Student: A tryptophan stands out on this target, with residues from two binder helices gathered around it. The target is 2'-deoxynucleoside 5'-phosphate N-hydrolase 1 from the PVC group, and the design is an 80-residue minibinder.

Target sequence: MRFFLAGIMQGSNRGDTLEEQDYRGQLTKLLNEYFQGSEIYDPLQGNEGSLGYNDETARATFVGHNQMCREVDVVVAYVPEASMGTAIEIWEAYSHGKVVISISPLARNWVIRLCSHYVCEDLAAFEAALSSQQIQQTISEQLT

Starting binder sequence: SELLSPEELFPEFMEKFAKLLENPNINEKEMEKAMEELRELVERNKGNIDPEDYEEFMEMMKDMEAYFQEFMEEYEKSSQ

The predicted pose of the binder on its target:
Amino acid sequence: MRFFLAGIMQGSNRGDTLEEQDYRGQLTKLLNEYFQGSEIYDPLQGNEGSLGYNDETARATFVGHNQMCREVDVVVAYVPEASMGTAIEIWEAYSHGKVVISISPLARNWVIRLCSHYVCEDLAAFEAALSSQQIQQTISEQLT
Amino acid sequence: SELLSPEELFPEFMEKFAKLLENPNINEKEMEKAMEELRELVERNKGNIDPEDYEEFMEMMKDMEAYFQEFMEEYEKSSQ
């Protein structure tokens, strides 16, 4: 099973604390625990020090991430605050028949509300939903 | 000429926005026109949209405008 970790660090990278950046490590650990043998794609892995720039164009990076969202099985989106880049990634997955699990307090946000197959308020709720098999059930129901 | 719900408005909106951003020839005027057309569509249907959903639409439009500006700045920088 292939997972894509959606979640923008735009505002969180401007002198941000390391605790806010650790959510990707926590997600990877939980997914490896509950979905052994899965592939986990983190578009920001190893690129935190070069955010917003490398040898590729910003458009090429944007297009590449959207393509991955259309091709994986499940997108896990961490959305503590509104982010249009993440919203587009969620949309690309949802509109192409992929499973979207959102971790966000933004229950009224149109992307979160309309394009998520399961919504967790925060990381603790996500872990509880894994432990109670709710995430696994949602994925199984959508992929069959 | 039936009025659109959020479930109908949002997919058309996102599909159009995502396609415009992936178009290598997109320009600022074309995006501004597309966003204005979507705003006008929602305004014409305001009476059938829940006030909280309308507020969420307005927030989304603001976020899209900000994102488009950041995207165009990065696009121009990468093209030079």

How does the binder sit?

Tutor: All structures and binding effects here are computed predictions, not laboratory measurements. That tryptophan is target W110, touched by binder P6, L9 and F10 from helix 1 and D53, E56, F57 and M60 from helix 3. Target R108 and R113 lie nearby. The helices continue across target W91, I88 and M84 toward F62 and R59. Each mutant is built on and compared with the current lead, initially this design.

Student: Is F71M a gain-of-affinity mutation?

Tutor: No, predicted affinity is about unchanged. In helix 3, binder F71 rests against target R59 and F62, whereas methionine keeps only F62. Binder L9 also loses contact with target W110. The ring seems dispensable, but the starting design remains the current lead.

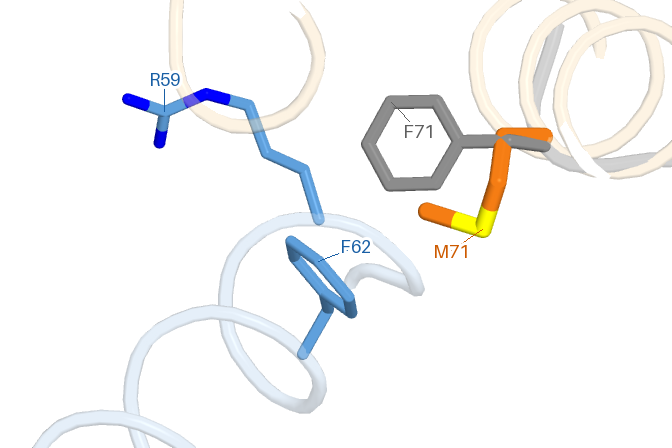
F71M beside target R59 and F62, with the old side chain gray, the new one orange and target residues blue. The close-ups each come from a single predicted structure, whose polar contacts are dashed; only those that persist from model to model count as bonds in the text.

Student: What happens to binding in the E15T mutant?

Tutor: It is predicted to go down. Glutamate and threonine both merely graze target W91 from helix 1, but binder L9 and M60 lose their contacts with target W110. Threonine's lower preference for helices may subtly disturb the fit.

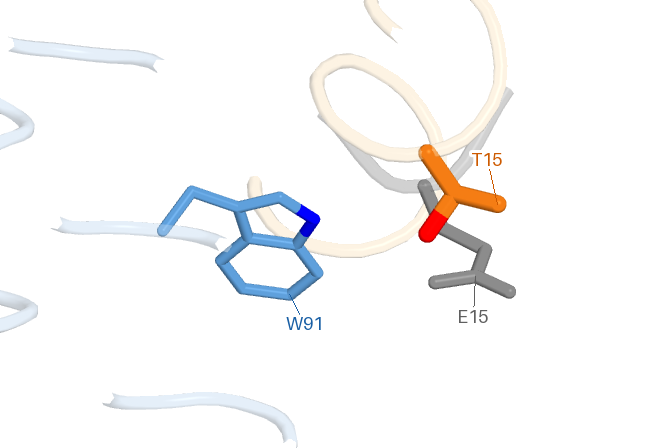
E15T near target W91.

Student: Does A18M impair binding to the target?

Tutor: No, it improves predicted binding. The small helix 1 alanine hardly reaches target I88 and E92, while methionine lies against both and W91. The longer, flexible side chain probably fills unused space, outweighing contacts lost by binder L9, F10 and M14. This mutant becomes the current lead.

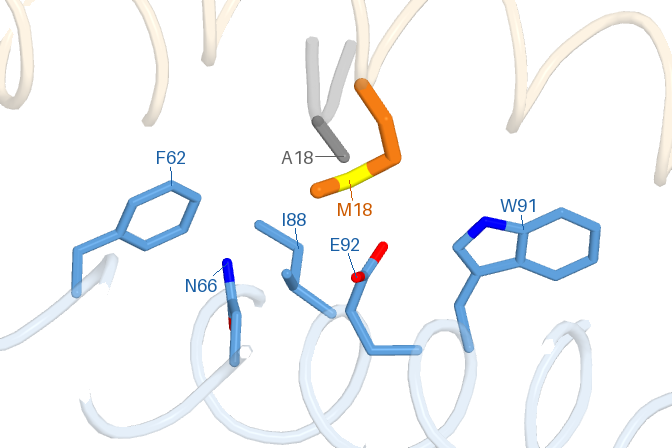
A18M among target F62, I88, W91 and E92.

Student: Consider F71M again, now alongside M18. Does it raise, lower or preserve binding?

Tutor: It raises predicted binding, and the current lead now carries A18M and F71M. As before, methionine keeps target F62 and gives up R59, so the local contacts don't explain the gain. A mutation's value can apparently depend on its background.

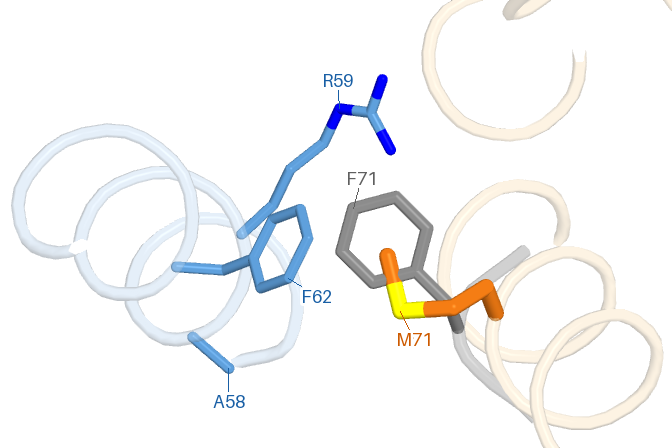
F71M beside target A58, R59 and F62.

Student: Suppose E22Y were present. Would this become a poorer binder?

Tutor: Yes, a poorer one in the predictions. Binder E22, in helix 1, forms a salt bridge with target R70, though it sits near the like-charged E92. Tyrosine contacts target F62, V63 and E92 and hydrogen-bonds to N66, R70 and E92. Those additions may not repay the lost charge pair.

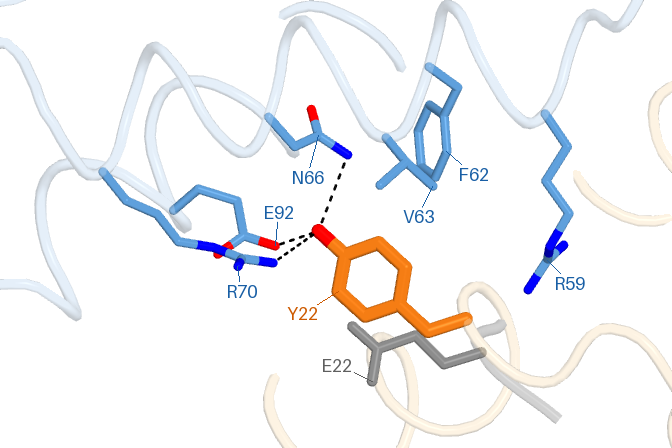
E22Y among target F62, V63, N66, R70 and E92.

Student: Does E56Y strengthen or weaken the complex?

Tutor: It weakens the modelled complex. From helix 3, binder E56 lies along target R108, N109 and W110, while tyrosine retains only R108. The rigid ring probably follows this surface less well, and it removes a negative charge beside an arginine.

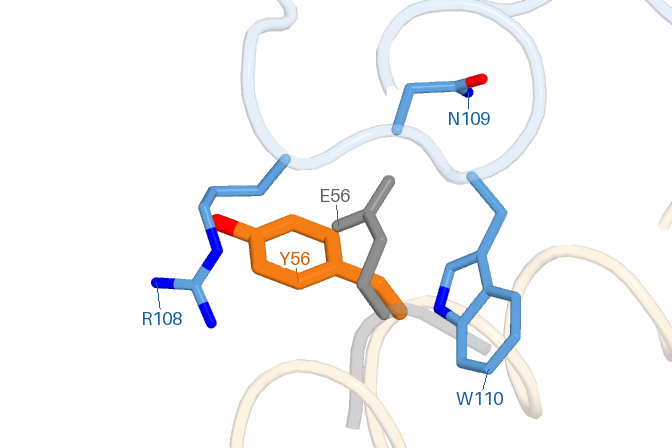
E56Y beside target R108, N109 and W110.

Student: Do E56W, F57V and E74R together bring a gain in affinity?

Tutor: No, they sharply reduce predicted affinity. All sit in helix 3. Binder W56 leaves target R108 and N109 for A82, A87 and V111, keeping W110. The smaller binder V57 still touches W110, and R74 gains a salt bridge to target D55. Meanwhile, binder E52 and D53 lose their salt bridges to target R108. That disruption is a plausible cost, but no single mutation can be blamed.

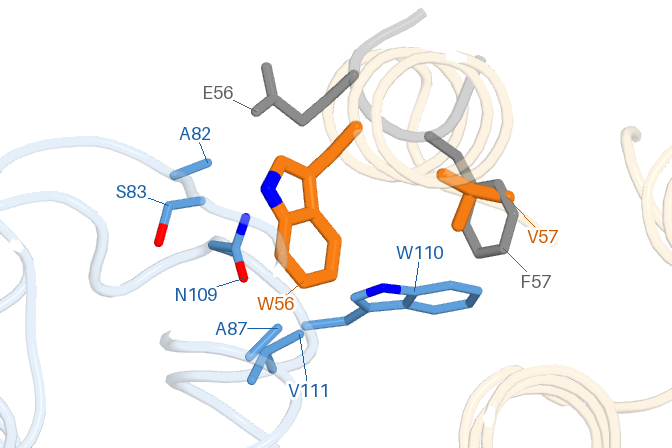
E56W and F57V near target A82, A87, W110 and V111, with the old binder laid onto the new pose.

Student: What happens to binding with D63S?

Tutor: It is expected to fall. Binder D63, in helix 3, brushes target A82 and M84, and serine brushes only M84. Such faint contacts don't explain the decline.

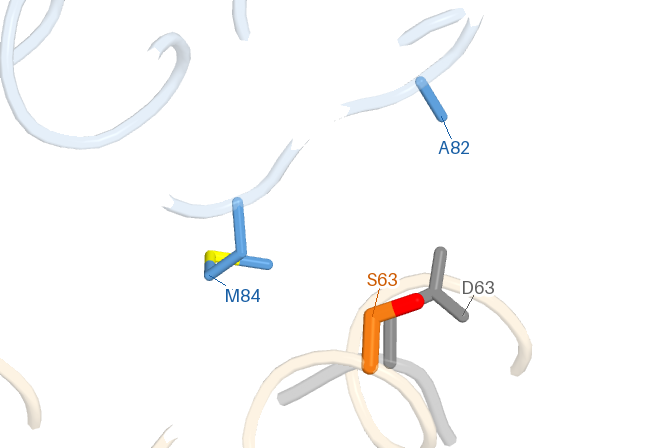
D63S near target A82 and M84.

Student: Does combining F10L, P11R and F57L impair binding?

Tutor: No, computed binding improves. In helix 1, binder L10 keeps target W110, V111 and L114 but loses C115, and R11 touches target W91 as proline does. In helix 3, L57 keeps target W110. Binder L9 regains W110 and F17 regains target I88, while M18 leaves W91. Smaller leucines might let the helices settle differently, and replacing proline might regularize helix 1, but their contributions aren't separated. All three join the current lead.

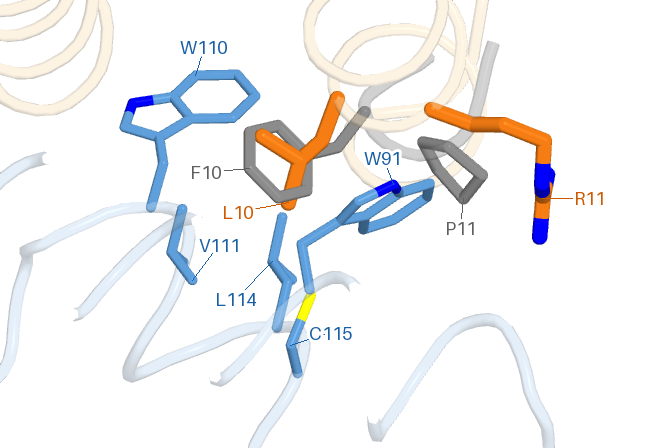
F10L and P11R beside target W91, W110, V111, L114 and C115.

Student: Consider M14F, N25G and K77R together. Do they raise, lower or preserve binding?

Tutor: They lower predicted binding. Binder M14, in helix 1, touches target W91, and phenylalanine adds M84, A87, I88 and V111, while binder M18 loses target E92. Binder positions 25, in a loop, and 77, in helix 3, make no lasting target contact before or after. The ring reaches more surface, yet the combination fares worse.

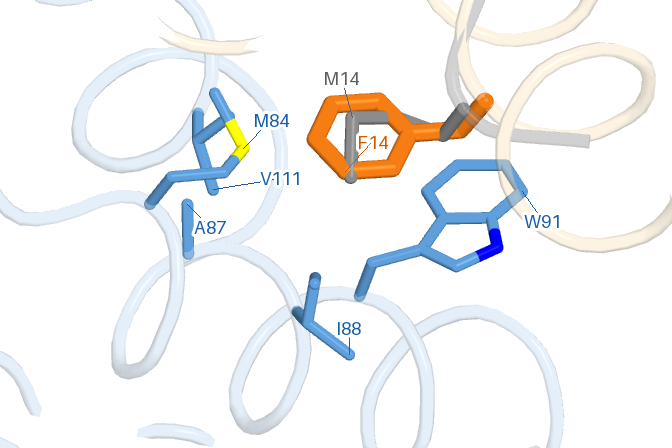
M14F among target M84, A87, I88, W91 and V111.

Student: Suppose M60S were present. Would the binder be poorer?

Tutor: Yes, it is predicted to be much poorer. Binder M60, in helix 3, only skims target M84, W110 and V111, and serine has no persistent contact. Despite some gains elsewhere, binder P6 loses target W110, L10 loses V111, and D50 loses its salt bridge to R108. Methionine may be a hydrophobic filler that positions its neighbours, something a small polar residue would do badly.

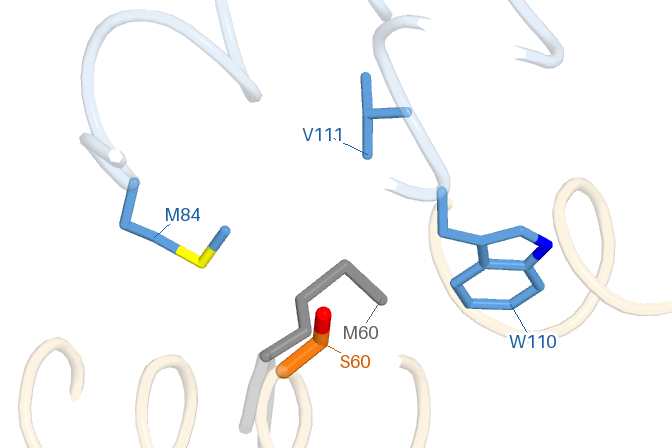
M60S near target M84, W110 and V111.

Student: Do E15T, A66P and S78A together strengthen or weaken the complex?

Tutor: They greatly weaken the predicted complex. The binder shifts, and its position 78, formerly grazing target A58, now meets M9 and L44, with a backbone hydrogen bond to M9. Binder T15 still brushes target W91, and position 66 stays out of steady contact. Binder P6 loses target W110, and E52 and D53 lose interactions with R108. Proline could distort helix 3, though E15T is also unfavorable alone in the starting design.

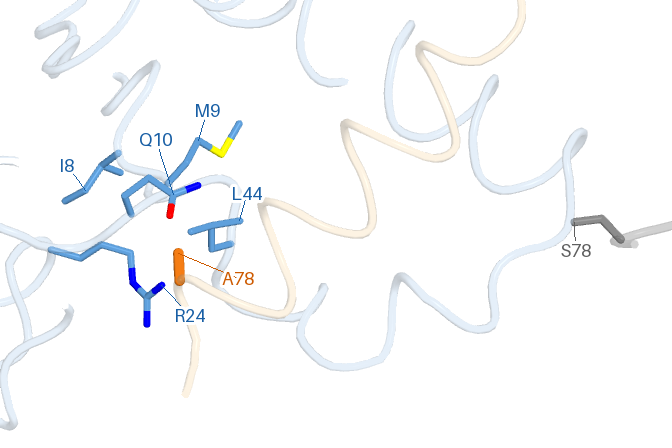
S78A near target M9 and L44, with the old binder laid onto the new pose.

Student: Is K77R alone a gain-of-affinity mutation?

Tutor: No, computed affinity stays about level. Neither side chain steadily engages the target from this end of helix 3, and both are positive, which probably explains the tolerance. The current lead keeps K77.

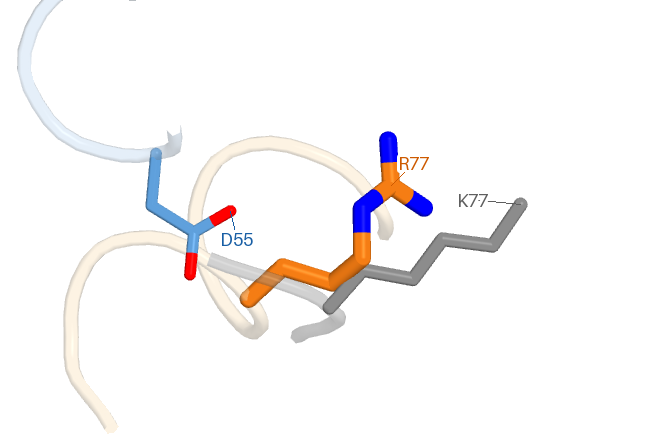
K77R and target D55, with the old binder laid onto the new pose.

Student: And what happens to binding with M14F alone?

Tutor: It drops steeply in the predictions. Phenylalanine keeps methionine's contact with target W91 and adds A87, I88 and V111, while binder E74 comes near the like-charged target D55. A rigid ring may wedge into space that suits a flexible chain. M14F is therefore unfavorable by itself, although the contacts don't explain why the loss is milder alongside N25G and K77R.

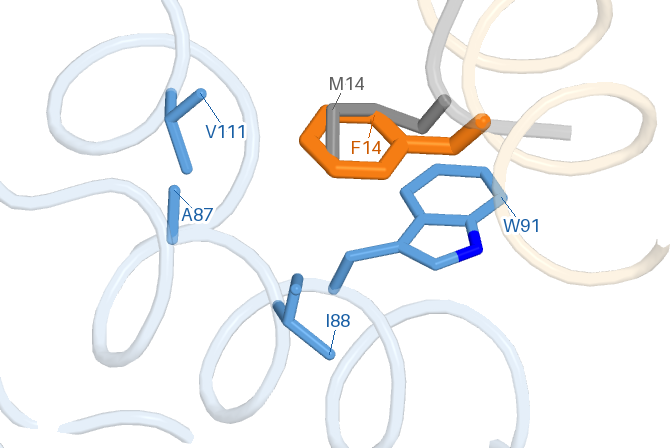
M14F among target A87, I88, W91 and V111.

Student: Does L9K impair binding?

Tutor: Yes, predicted binding is severely impaired. Binder L9, in helix 1, rests against target W110. The mutant cannot be placed reliably, so its contacts are unknown. Putting a charge into the hydrophobic surroundings of that tryptophan is a plausible cause.

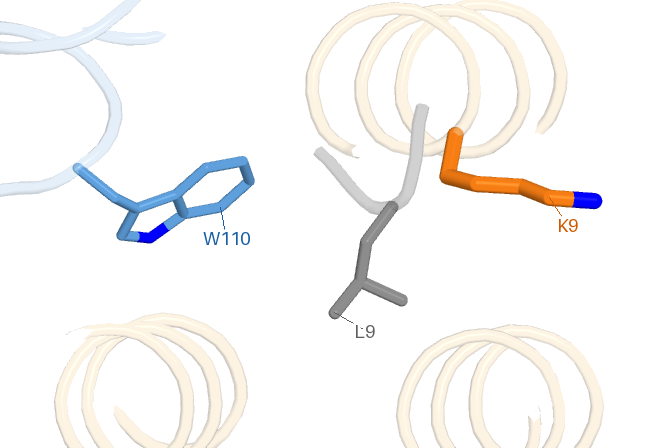
L9K and target W110.

Student: Consider P24W, E52D and Y67I together. Is binding raised, lowered or preserved?

Tutor: Modelled binding is lowered substantially. The binder's loop residue W24 gains packing against target R59 and V63. In helix 3, however, shortening E52 to aspartate loses its packing and salt bridge with target R108. Binder Y67 covers target M84, G85 and I88, whereas isoleucine scarcely reaches M84. Lost reach could matter at either position, but neither is tested alone.

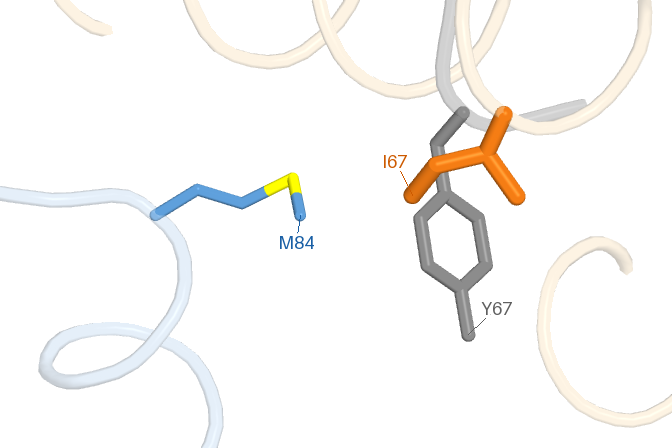
Y67I near target M84, with the old binder laid onto the new pose.

Student: Suppose D53N were present. Would that make a poorer binder?

Tutor: Yes, a far poorer one by prediction. Binder D53, in helix 3, forms salt bridges with target R108 and R113, besides packing and a backbone hydrogen bond with W110. Asparagine still touches and hydrogen-bonds to W110, but the salt bridges disappear, and binder E52 and E56 stop packing against R108. Since the side chains are similar in size, charge is probably what matters.

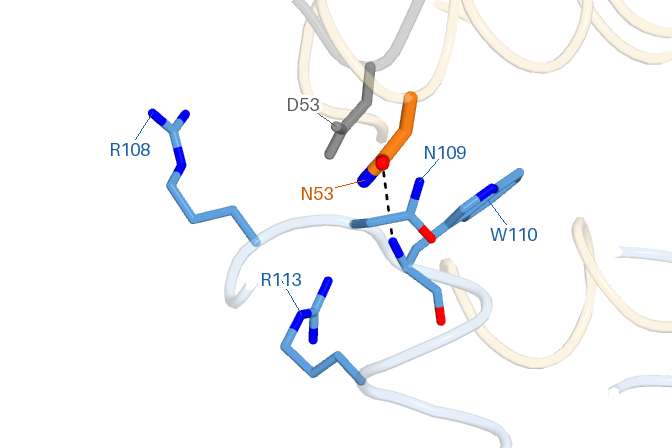
D53N among target R108, W110 and R113, with the old binder laid onto the new pose.

Student: Do E15W, F17Y and L57R together strengthen or weaken the complex?

Tutor: They are predicted to weaken it drastically. In the current lead, binder E15 grazes target W91, F17 lies against M84 and I88, and L57 meets W110. No dependable arrangement emerges for the mutant. Arginine beside W110 recalls L9K, but the bulk added at 15 or the hydroxyl at 17 could also contribute.

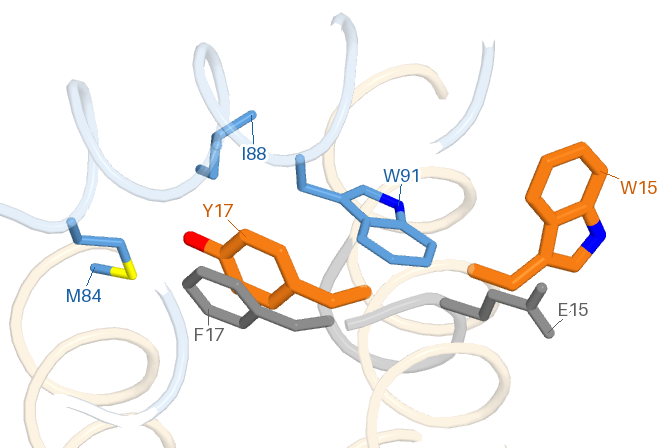
F17Y and E15W with target M84, I88 and W91.

Student: Is E22Y a gain-of-affinity mutation in the current lead?

Tutor: No, predicted affinity is essentially unchanged, so E22 stays. Tyrosine again meets target F62, V63 and E92 and hydrogen-bonds to N66, R70 and E92, now with a backbone hydrogen bond to R59. Here binder E22 already lacks its salt bridge to R70, which may be why replacing it costs less than before.

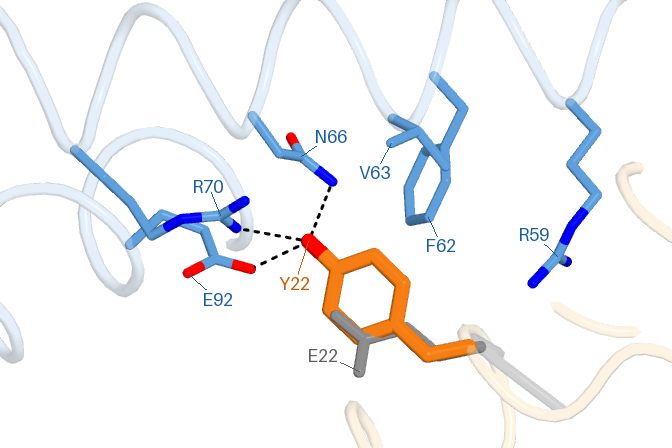
E22Y among target R59, F62, V63, N66, R70 and E92.

Student: Which design comes out best overall?

Tutor: The one carrying F10L, P11R, A18M, F57L and F71M. It is predicted to bind far better than the start, with a confidently modelled interface.

Its sequence is: SELLSPEELLREFMEKFMKLLENPNINEKEMEKAMEELRELVERNKGNIDPEDYEELMEMMKDMEAYFQEMMEEYEKSSQ

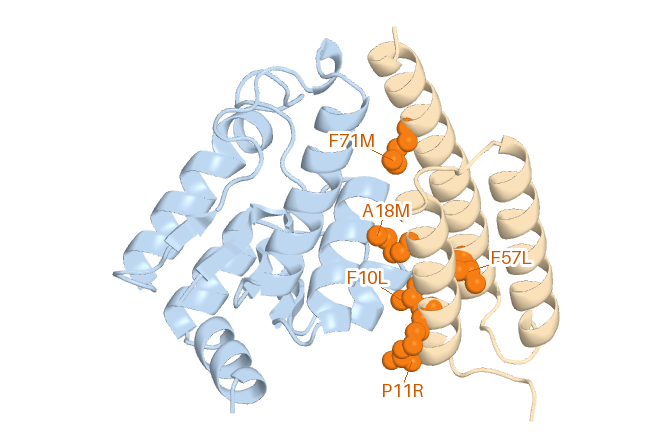
The whole final complex, with the target pale blue, the binder pale orange and side chains that differ from the start as orange spheres.

Student: So what does this target want from a binder?

Tutor: The predictions favor a nonpolar collar around target W110, supplied by binder P6, L9, L10 and L57, with M60 close by. Next to it they favor acidic side chains: binder D50, E52 and D53 pair with target R108, and D53 also with R113, while E56 lies along R108.

Across target M84, I88, W91 and F62, they favor hydrophobic side chains of suitable shape. That means flexible methionines at binder 14 and 18, with F17, L21, M64 and Y67 retained. Binder Y75 meets target R59, and methionine at binder 71 helps once M18 is present.

They disfavor a charge at binder 9, neutralizing D53, shrinking M60 or D63 to serine, threonine at 15, and aromatic rings at 14 or 56. Proline within helix 3 and arginine at 57 are suspect, though seen only in combinations. Extra contacts alone, as with M14F and E22Y, do not ensure better predicted binding.